Shaping a nanobody against an acyl carrier protein

The target, an acyl carrier protein from Eubacteriales: MANGNERLSYKDIEDKFKELMVEYAIVTVPPEEINMDEKIENTFVNSILFIKIVVALETEFQFEFEDEDLNADSYTTLHDIVRYVENKIKSKGTL

The starting binder, a nanobody: QVQLQESGGGLVQPGGSLRLSCAASGTTSGLNFVGWYRQAPGKERELVASILDDDDILYAESVEGRFTISRDNVKNTLYLQMNSLKPEDTAMYYCRDWIARSWGQGTQVTVSS

Here is the predicted structure of the unmutated complex.
């Protein structure tokens, strides 16, 4: 189990995602100014930035992105990344 | 086509130390997003530590303060220094390159009295 017995909500994951985006300099605005409806291509202008958030998320939440999902093109908005993480964490912790 | 080979595993007593190495070959871009995973028998593989392209380092909570990840981009080698080892650290340890989407074959670490 990633963080012991705690259940993480979508909002919990979203808040940490925003913190990581700022912490690792993926964006230059404060967390509260991050628009989660933003299109992926406007935030992740190159694949290096996307891989950076992938590694940060895998470490923080203790899961693995599938290899085919390591492309920014698999996501439409920032919400989609958080949803992916939520689904992976939920499925990992289900049994 | 990047190939990763781990070494340095072994049997050690609780409280002991080991240093793992992961040699990369076939890379033209060096080691940019790399890290260590581990898998204990009957458990899912878990991330232990990672280094980002800007040298920021991330640790799993369970190993923070005890393990140190580092890399040598001249030798294209990733390291994991493991101190204060505990029985729950027993696992097969794998190195990972996220850009190349490559895994090593693993090296066994066994912590037992």
């Amino acid at each position: 189990m990633a963080n012991g017995n705690e259940r993480l909500s979508y909002k919990d994951i979203e808040d940490k995602f925003k913190e990581l985006m700022v912490e690792y300099a993926i964006v230059t605005v404060p967390p509260e100014e991050i628009n989660m409806d933003e299109k992926i291509e406007n935030t992740f202008v190159n694949s290096i930035l996307f891989i950076k958030i992938v590694v940060a998320l895998e470490t923080e939440f203790q899961f693995e992105f599938e290899d085919e999902d390591l492309n920014a093109d698999s996501y439409t908005t920032l919400h989609d990344i958080v949803r992916y993480v939520e689904n992976k964490i939920k499925s990992k912790g289900t049994l | 086509q990047v190939q990763l080979q781990e070494s340095g595993g072994g049997l050690v007593q609780p409280g002991g130390s080991l240093r793992l190495s992961c040699a990369a070959s076939g890379t033209t871009s060096g080691l940019n997003f790399v890290g260590w995973y581990r898998q204990a028998p009957g458990k899912e593989r878990e991330l232990v530590a990672s280094i980002l392209d800007d040298d920021d380092i991330l640790y799993a909570e369970s190993v923070e303060g005890r393990f140190t990840i580092s890399r040598d981009n001249v030798k294209n080698t990733l390291y994991l220094q493991m101190n204060s080892l505990k029985p729950e650290d027993t696992a097969m340890y794998y190195c990972r390159d996220w850009i190349a989407r490559s895994w090593g074959q693993g090296t066994q670490v066994t912590v037992s009295s």

The site is largely helical, with a hydrophobic patch at target Ile48, Ile51 and Val55, charged Lys52 and Glu58 beside it, and a loop carrying Glu64, Asp67, Leu70 and Asn71. The nanobody meets it with framework residues and its three binding loops, CDR1 to CDR3.

Numbering is sequential along each chain, and residues are the binder's unless marked as the target's. All structures, and all verdicts on binding, come from computation rather than measurement. Each candidate modifies the running best, initially the starting binder.

Problem: Should we worry that proline in place of Asp56 and serine in place of Arg101 might wreck binding?

Solution: Yes, binding is predicted to worsen greatly. In CDR3, Arg101 rests on target Leu70 and hydrogen-bonds to target Asn71 and the Asp67 backbone, while Asp56 only grazes target Tyr24. Serine probably lacks arginine's reach, but the candidate cannot be placed reliably, so its contacts are unknown.

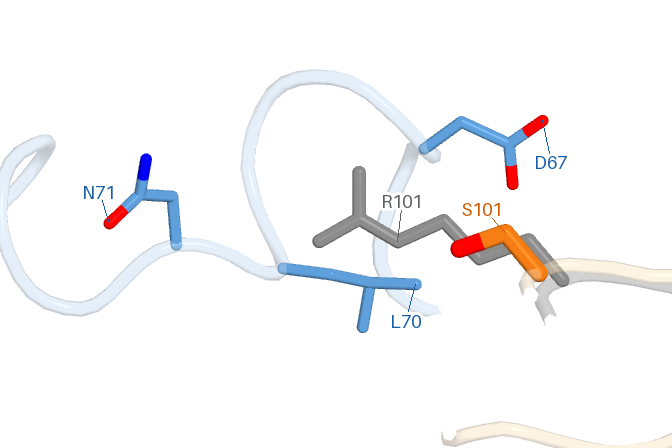
Serine (orange) in place of Arg101 (gray), with target Asp67, Leu70 and Asn71 (blue). These views use one predicted model apiece and draw its polar contacts as dashes; only those that persist from model to model count as bonds in the text.

Problem: Do leucines in place of Asn32 and Phe33 impair binding?

Solution: No, predicted binding improves, and this becomes the running best. In CDR1, Leu32 brushes target Ile48, where asparagine has no stable partner. Leu33 keeps phenylalanine's contacts with target Ile48 and Ile51 but loses Lys52, and binder Asp53 now also meets target Ile48. Aliphatic side chains may suit this greasy patch.

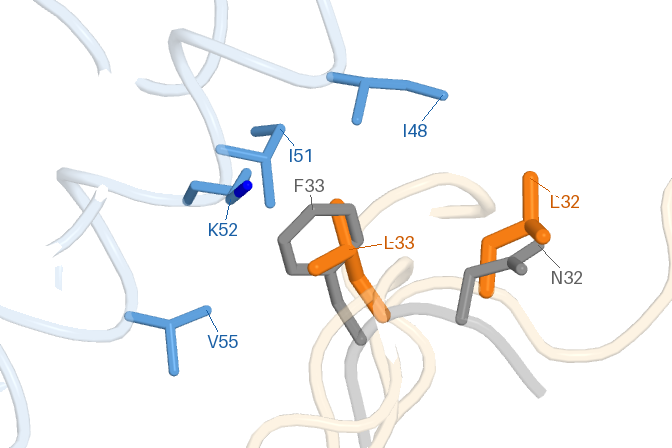
Leucines in place of Asn32 and Phe33, with target Ile48, Ile51 and Lys52.

Problem: Do methionine in place of Leu32, phenylalanine in place of Leu58 and histidine in place of Arg101 undermine the running best?

Solution: Yes, they undermine predicted binding. Met32 sits more firmly on target Ile48, but Phe58 loses target Tyr24, and His101 keeps target Leu70 without arginine's hydrogen bonds. The losses seem to outweigh the gains.

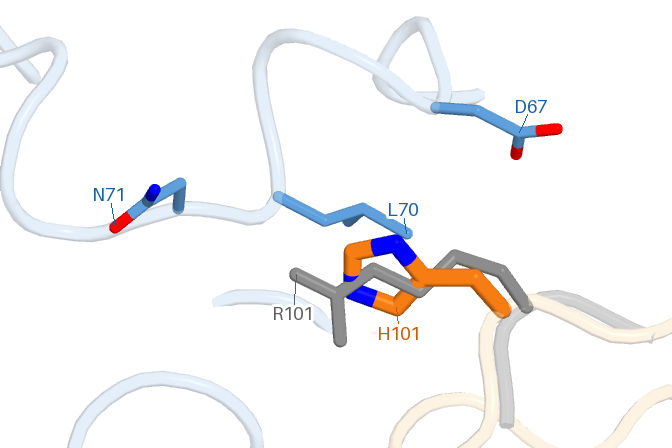
Histidine in place of Arg101, with target Asp67, Leu70 and Asn71.

Problem: Are leucine in place of Ser50 and glutamate in place of Asp53 bad news?

Solution: Yes, very bad news for predicted binding. In CDR2, Glu53 loses aspartate's salt bridge to target Lys52, and Leu50, like serine, makes only glancing contact. The binder shifts, and framework Tyr37 lets go of target Glu58 and Glu64. Added bulk may be unseating it.

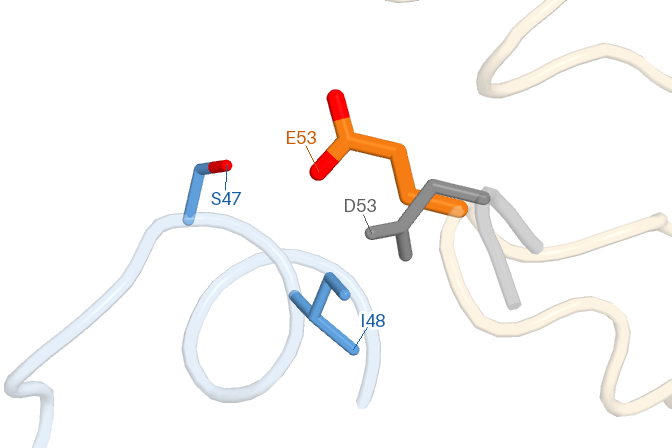
Glutamate in place of Asp53, with the old binder overlaid on the new pose, beside target Ser47 and Ile48.

Problem: With tyrosine in place of Arg96 and lysine in place of Arg101, does the binder attach better?

Solution: No, it is expected to attach less well. Tyr96 gives up a salt bridge to target Asp67. Lys101 bonds to that residue's backbone but lacks arginine's hydrogen bonds to target Leu70 and Asn71. This loop may favor arginine, which combines positive charge with a broad fan of donors.

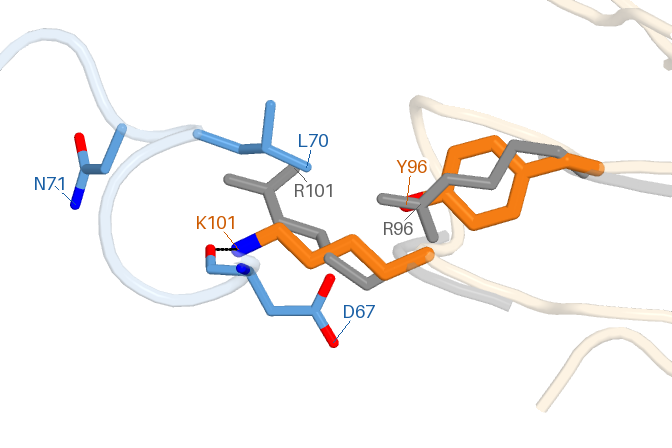
Tyrosine in place of Arg96 and lysine in place of Arg101, with target Asp67, Leu70 and Asn71.

Problem: Do isoleucine in place of Leu33, lysine in place of Tyr59 and leucine in place of Ile99 strengthen or weaken the complex?

Solution: They strengthen the modelled complex and are all carried forward. Ile99 only skims the target, whereas Leu99 settles against target Ser47 and Ile51. Position 33 keeps its partners, and position 59 still just grazes target Thr59. Closer packing at 99 is a plausible cause, though it is not tested alone.

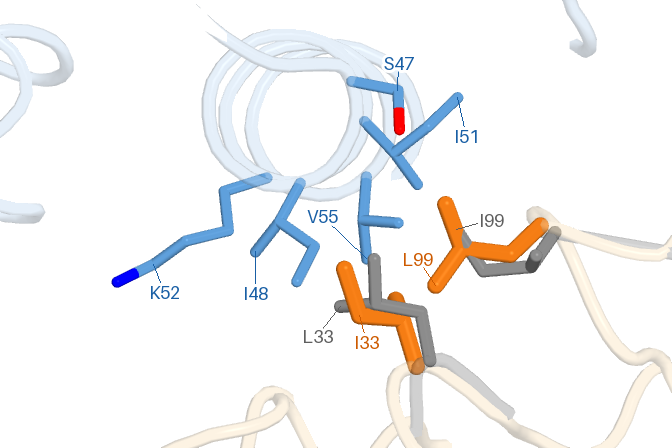
Isoleucine in place of Leu33 and leucine in place of Ile99, with target Ser47, Ile48 and Ile51.

Problem: Are tyrosine in place of Leu32 and tryptophan in place of Arg101 cause for worry?

Solution: Yes, predicted binding falls sharply. Tyr32 loses a light touch on target Ile48, and Trp101 only skims the loop that arginine hydrogen-bonds to. Arg96 also switches its salt bridge from target Asp67 to Glu58, suggesting a looser hold on that loop.

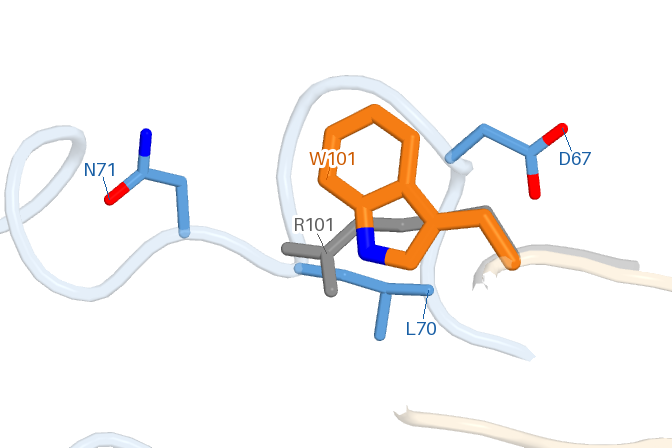
Tryptophan in place of Arg101, with target Asp67, Leu70 and Asn71.

Problem: Do asparagine in place of Ile33, isoleucine in place of Leu52 and methionine in place of Arg96 impair binding?

Solution: Yes, predicted binding is severely impaired, and no dependable structure emerges. In the running best, Ile33 covers target Ile48 and Ile51, Leu52 covers target Tyr24 and Val55, and Arg96 pairs with target Asp67. Putting a polar group on the patch and removing a paired charge could both hurt.

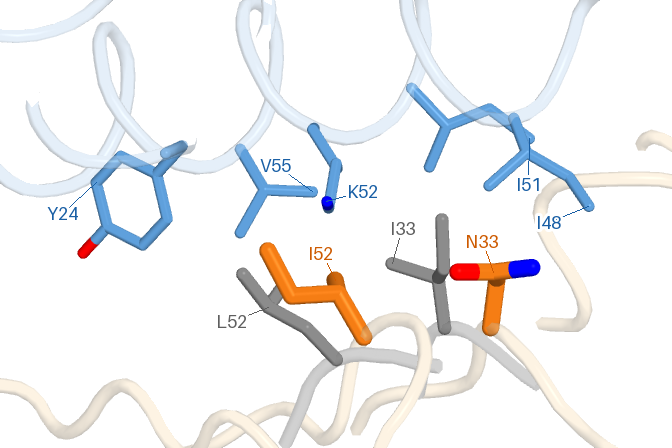
Asparagine in place of Ile33 and isoleucine in place of Leu52, with target Tyr24, Ile48, Ile51 and Val55.

Problem: Do tryptophan in place of Ile33, tyrosine in place of Leu58 and proline in place of Leu99 undercut the running best?

Solution: Yes, they are predicted to undercut it badly. Ile33 and Leu99 share target Ile51, while Leu58 lies against target Tyr24, Ala56 and Thr59. Large rings may crowd these spots and proline may distort CDR3, but the new arrangement is too uncertain to tell.

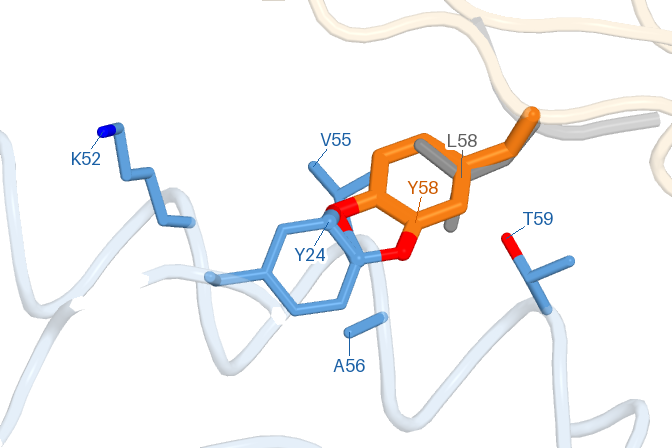
Tyrosine in place of Leu58, with target Tyr24, Ala56 and Thr59.

Problem: Do histidine in place of Leu52, tyrosine in place of Trp98 and leucine in place of Arg101 spell trouble?

Solution: Yes, computed binding is far weaker, with no trustworthy placement. Trp98 spans target Ile51, Val55 and Leu70 and hydrogen-bonds to target Glu58. Replacing it along with Leu52's packing and Arg101's hydrogen bonds probably disturbs too much at once.

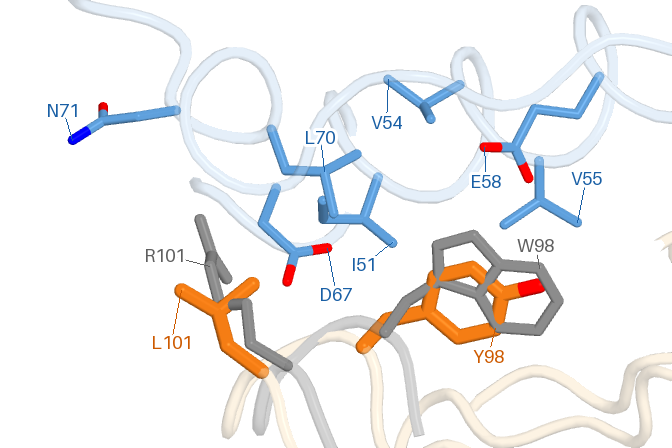
Tyrosine in place of Trp98 and leucine in place of Arg101, with target Val55, Glu58 and Leu70.

Problem: Does the binder hold on better with valine in place of Leu32 and tyrosine in place of Arg101?

Solution: No, its predicted hold is weaker. Val32 brushes target Ile48 just as leucine does. Tyr101 still leans on target Leu70 but drops the hydrogen bonds to that backbone and to target Asn71, which seems the likelier cost.

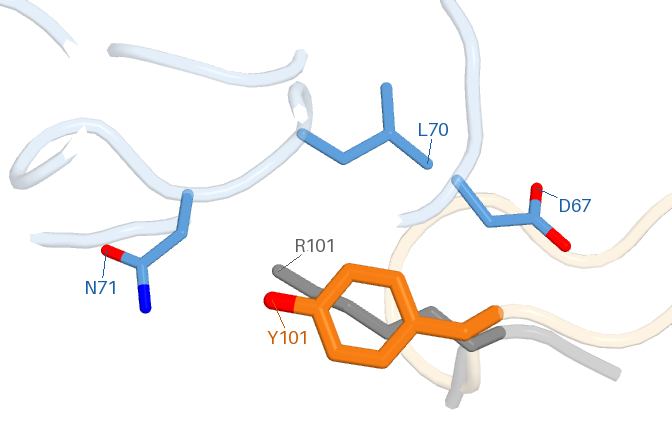
Tyrosine in place of Arg101, with target Asp67, Leu70 and Asn71.

Problem: Do tyrosine in place of Leu52 and threonine in place of Ile57 strengthen or weaken the complex?

Solution: They are predicted to strengthen it, and both join the running best. Tyr52 retains leucine's contacts with target Tyr24 and Val55, and also lies along target Lys52 and hydrogen-bonds to its backbone. Ile33 gains target Lys52, and Leu58 gains target Val55. Position 57 has no lasting contact either way, although an indirect contribution remains possible.

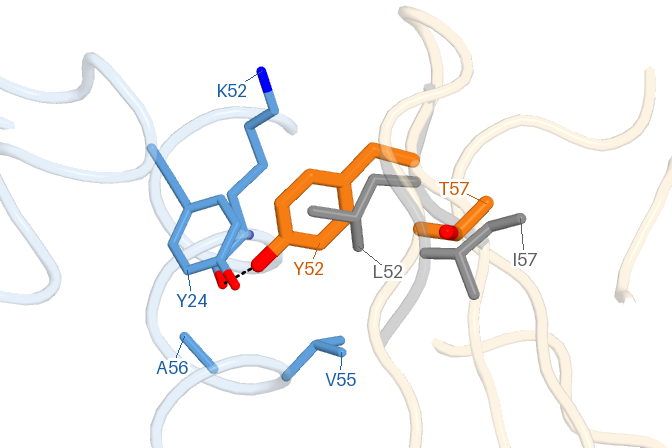
Tyrosine in place of Leu52 and threonine in place of Ile57, with target Tyr24, Lys52 and Val55.

Problem: Should methionine in place of Leu32 and isoleucine in place of Leu58 worry us?

Solution: Yes, binding is expected to worsen. Position 32 still only grazes target Ile48. Ile58 keeps target Tyr24, Ala56 and Thr59 but loses Val55, perhaps because branching nearer the backbone fits less snugly.

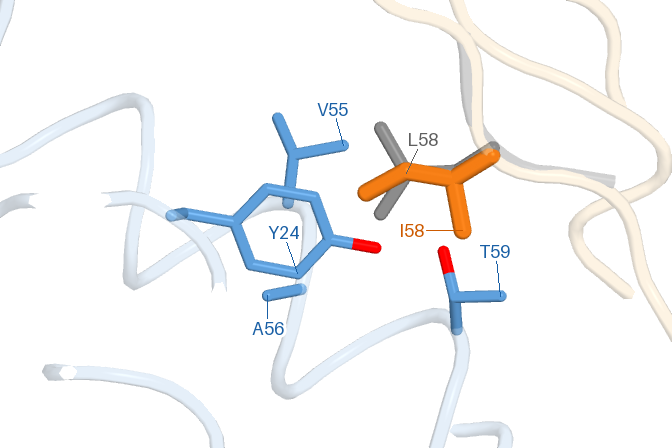
Isoleucine in place of Leu58, with target Tyr24, Val55, Ala56 and Thr59.

Problem: Do glutamate in place of Asp56, phenylalanine in place of Leu58 and glycine in place of Arg96 impair binding?

Solution: Yes, modelled binding suffers greatly. The longer Glu56 meets target Tyr24 more fully but approaches target Glu23, where like charges may repel. Phe58 loses target Val55, and Gly96 forfeits the salt bridge to target Asp67.

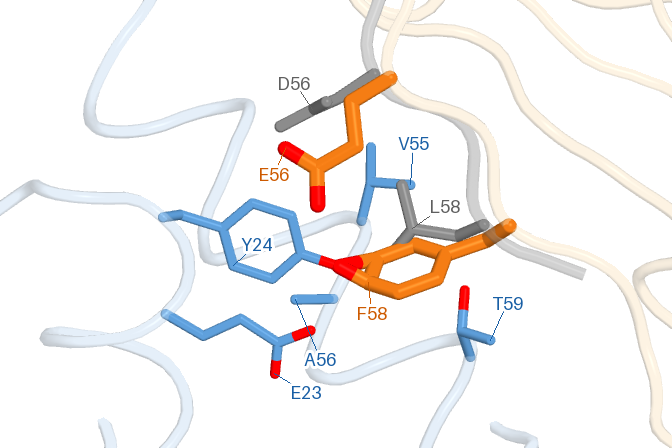
Glutamate in place of Asp56 and phenylalanine in place of Leu58, with target Glu23, Tyr24 and Val55.

Problem: Do serine in place of Asp53 and phenylalanine in place of Leu58 undermine the running best?

Solution: Yes, predicted binding drops steeply. Target Lys52 loses its salt bridges to both binder position 53 and Asp54. Of leucine's partners, Phe58 retains only target Thr59. Lost charge pairing and lost packing may compound each other.

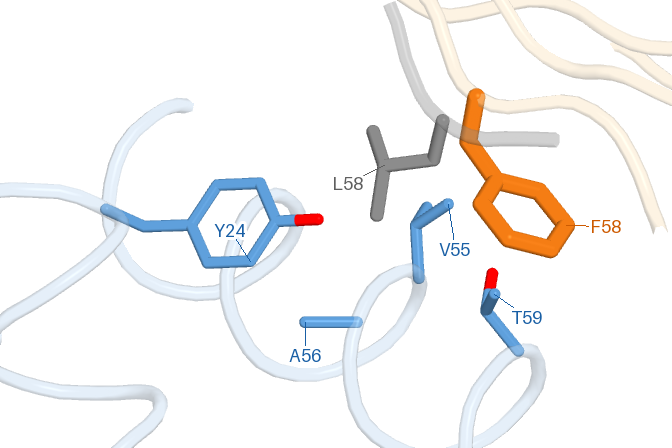
Phenylalanine in place of Leu58, with target Tyr24, Val55, Ala56 and Thr59.

Problem: Are serine in place of Asp53, phenylalanine in place of Leu99 and serine in place of Arg101 bad news?

Solution: Yes, expected binding is much poorer. Ser53 loses the salt bridge to target Lys52, and Phe99 trades target Ser47 for Ile48. Ser101 scarcely reaches target Leu70 and appears too short to replace arginine's hydrogen bonds.

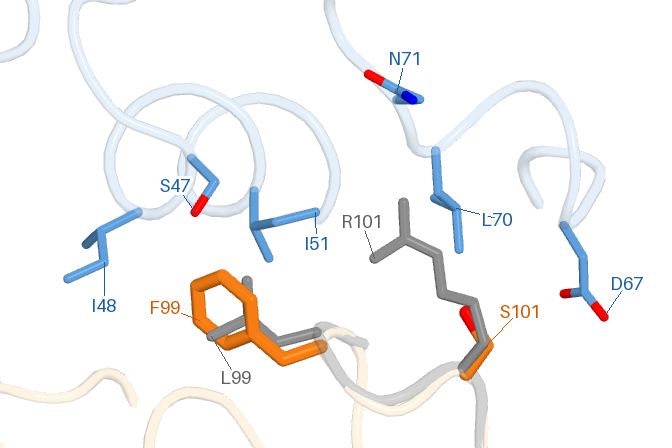
Phenylalanine in place of Leu99 and serine in place of Arg101, with target Ile48, Ile51 and Leu70.

Problem: After asparagine in place of Trp98 and tyrosine in place of Arg101, does the binder attach better?

Solution: No, it is predicted to attach far less well. The small Asn98 keeps target Val55 but loses Ile51 and the hydrogen bond to target Glu58. Tyr101 holds target Leu70 but not Asp67 or Asn71. CDR3 thus seems to loosen on helix and loop together.

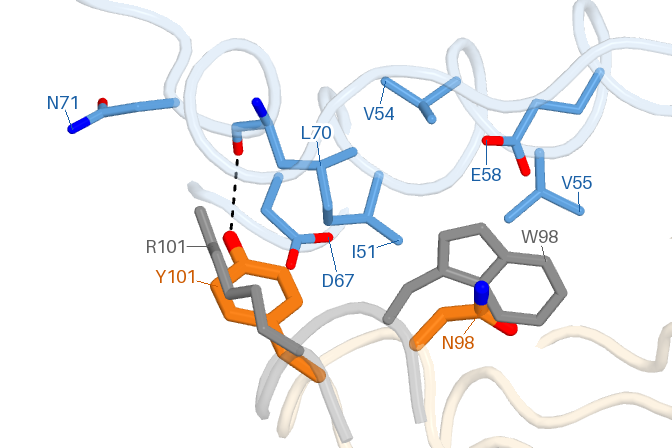
Asparagine in place of Trp98 and tyrosine in place of Arg101, with target Ile51, Glu58 and Leu70.

Problem: Do asparagine in place of Asp53 and isoleucine in place of Lys59 strengthen or weaken the complex?

Solution: Neither: predicted binding is about the same, and the running best stands. Asn53 trades the salt bridge for faint contact with target Ile48 and Lys52, while position 59 still skims target Thr59. That bridge appears dispensable here, perhaps because Asp54 still pairs with the same lysine.

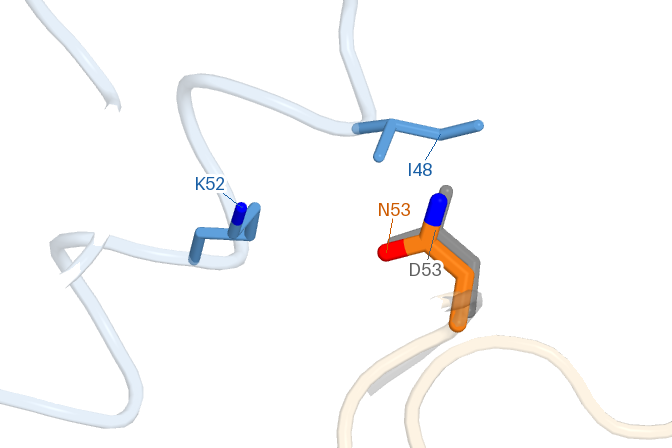
Asparagine in place of Asp53, with target Ile48 and Lys52.

The overall best, predicted to bind far better than the start, carries Leu32, Ile33, Tyr52, Thr57, Lys59 and Leu99: QVQLQESGGGLVQPGGSLRLSCAASGTTSGLLIVGWYRQAPGKERELVASIYDDDDTLKAESVEGRFTISRDNVKNTLYLQMNSLKPEDTAMYYCRDWLARSWGQGTQVTVSS

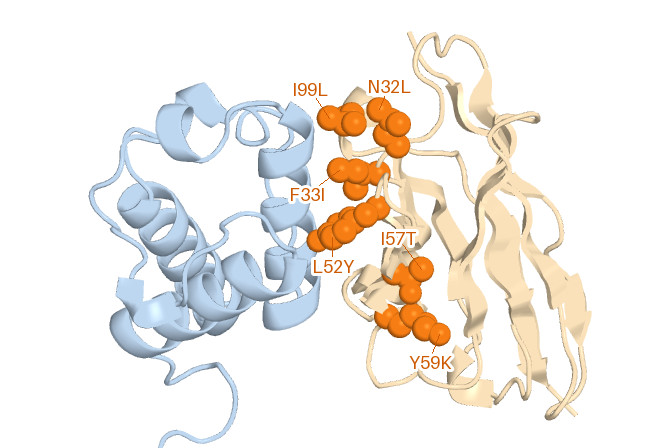
The final complex, with the target pale blue, the binder pale orange and side chains that differ from the start as orange spheres.

On the target's helical face, the predictions favor medium-sized aliphatic side chains at binder positions 33 and 99 around target Ile51, tyrosine at 52 along target Lys52, and leucine at 58 across target Tyr24, Val55, Ala56 and Thr59. They also favor keeping Trp98, which joins hydrophobic packing to a hydrogen bond with target Glu58.

Around that core, they favor arginines at 96 and 101 facing the target loop from Asp67 to Asn71, and an acidic CDR2 partner for target Lys52, with asparagine apparently tolerated at 53. Framework Tyr37, Glu44, Arg45, Leu47 and Trp103 complete the confidently modelled interface but are never varied.

Because every candidate combines changes, these preferences are inferences. The predictions argue against replacing either arginine, shrinking Trp98, putting rings or isoleucine at 58, enlarging 50 and 53 together, or extending a negative charge toward target Glu23.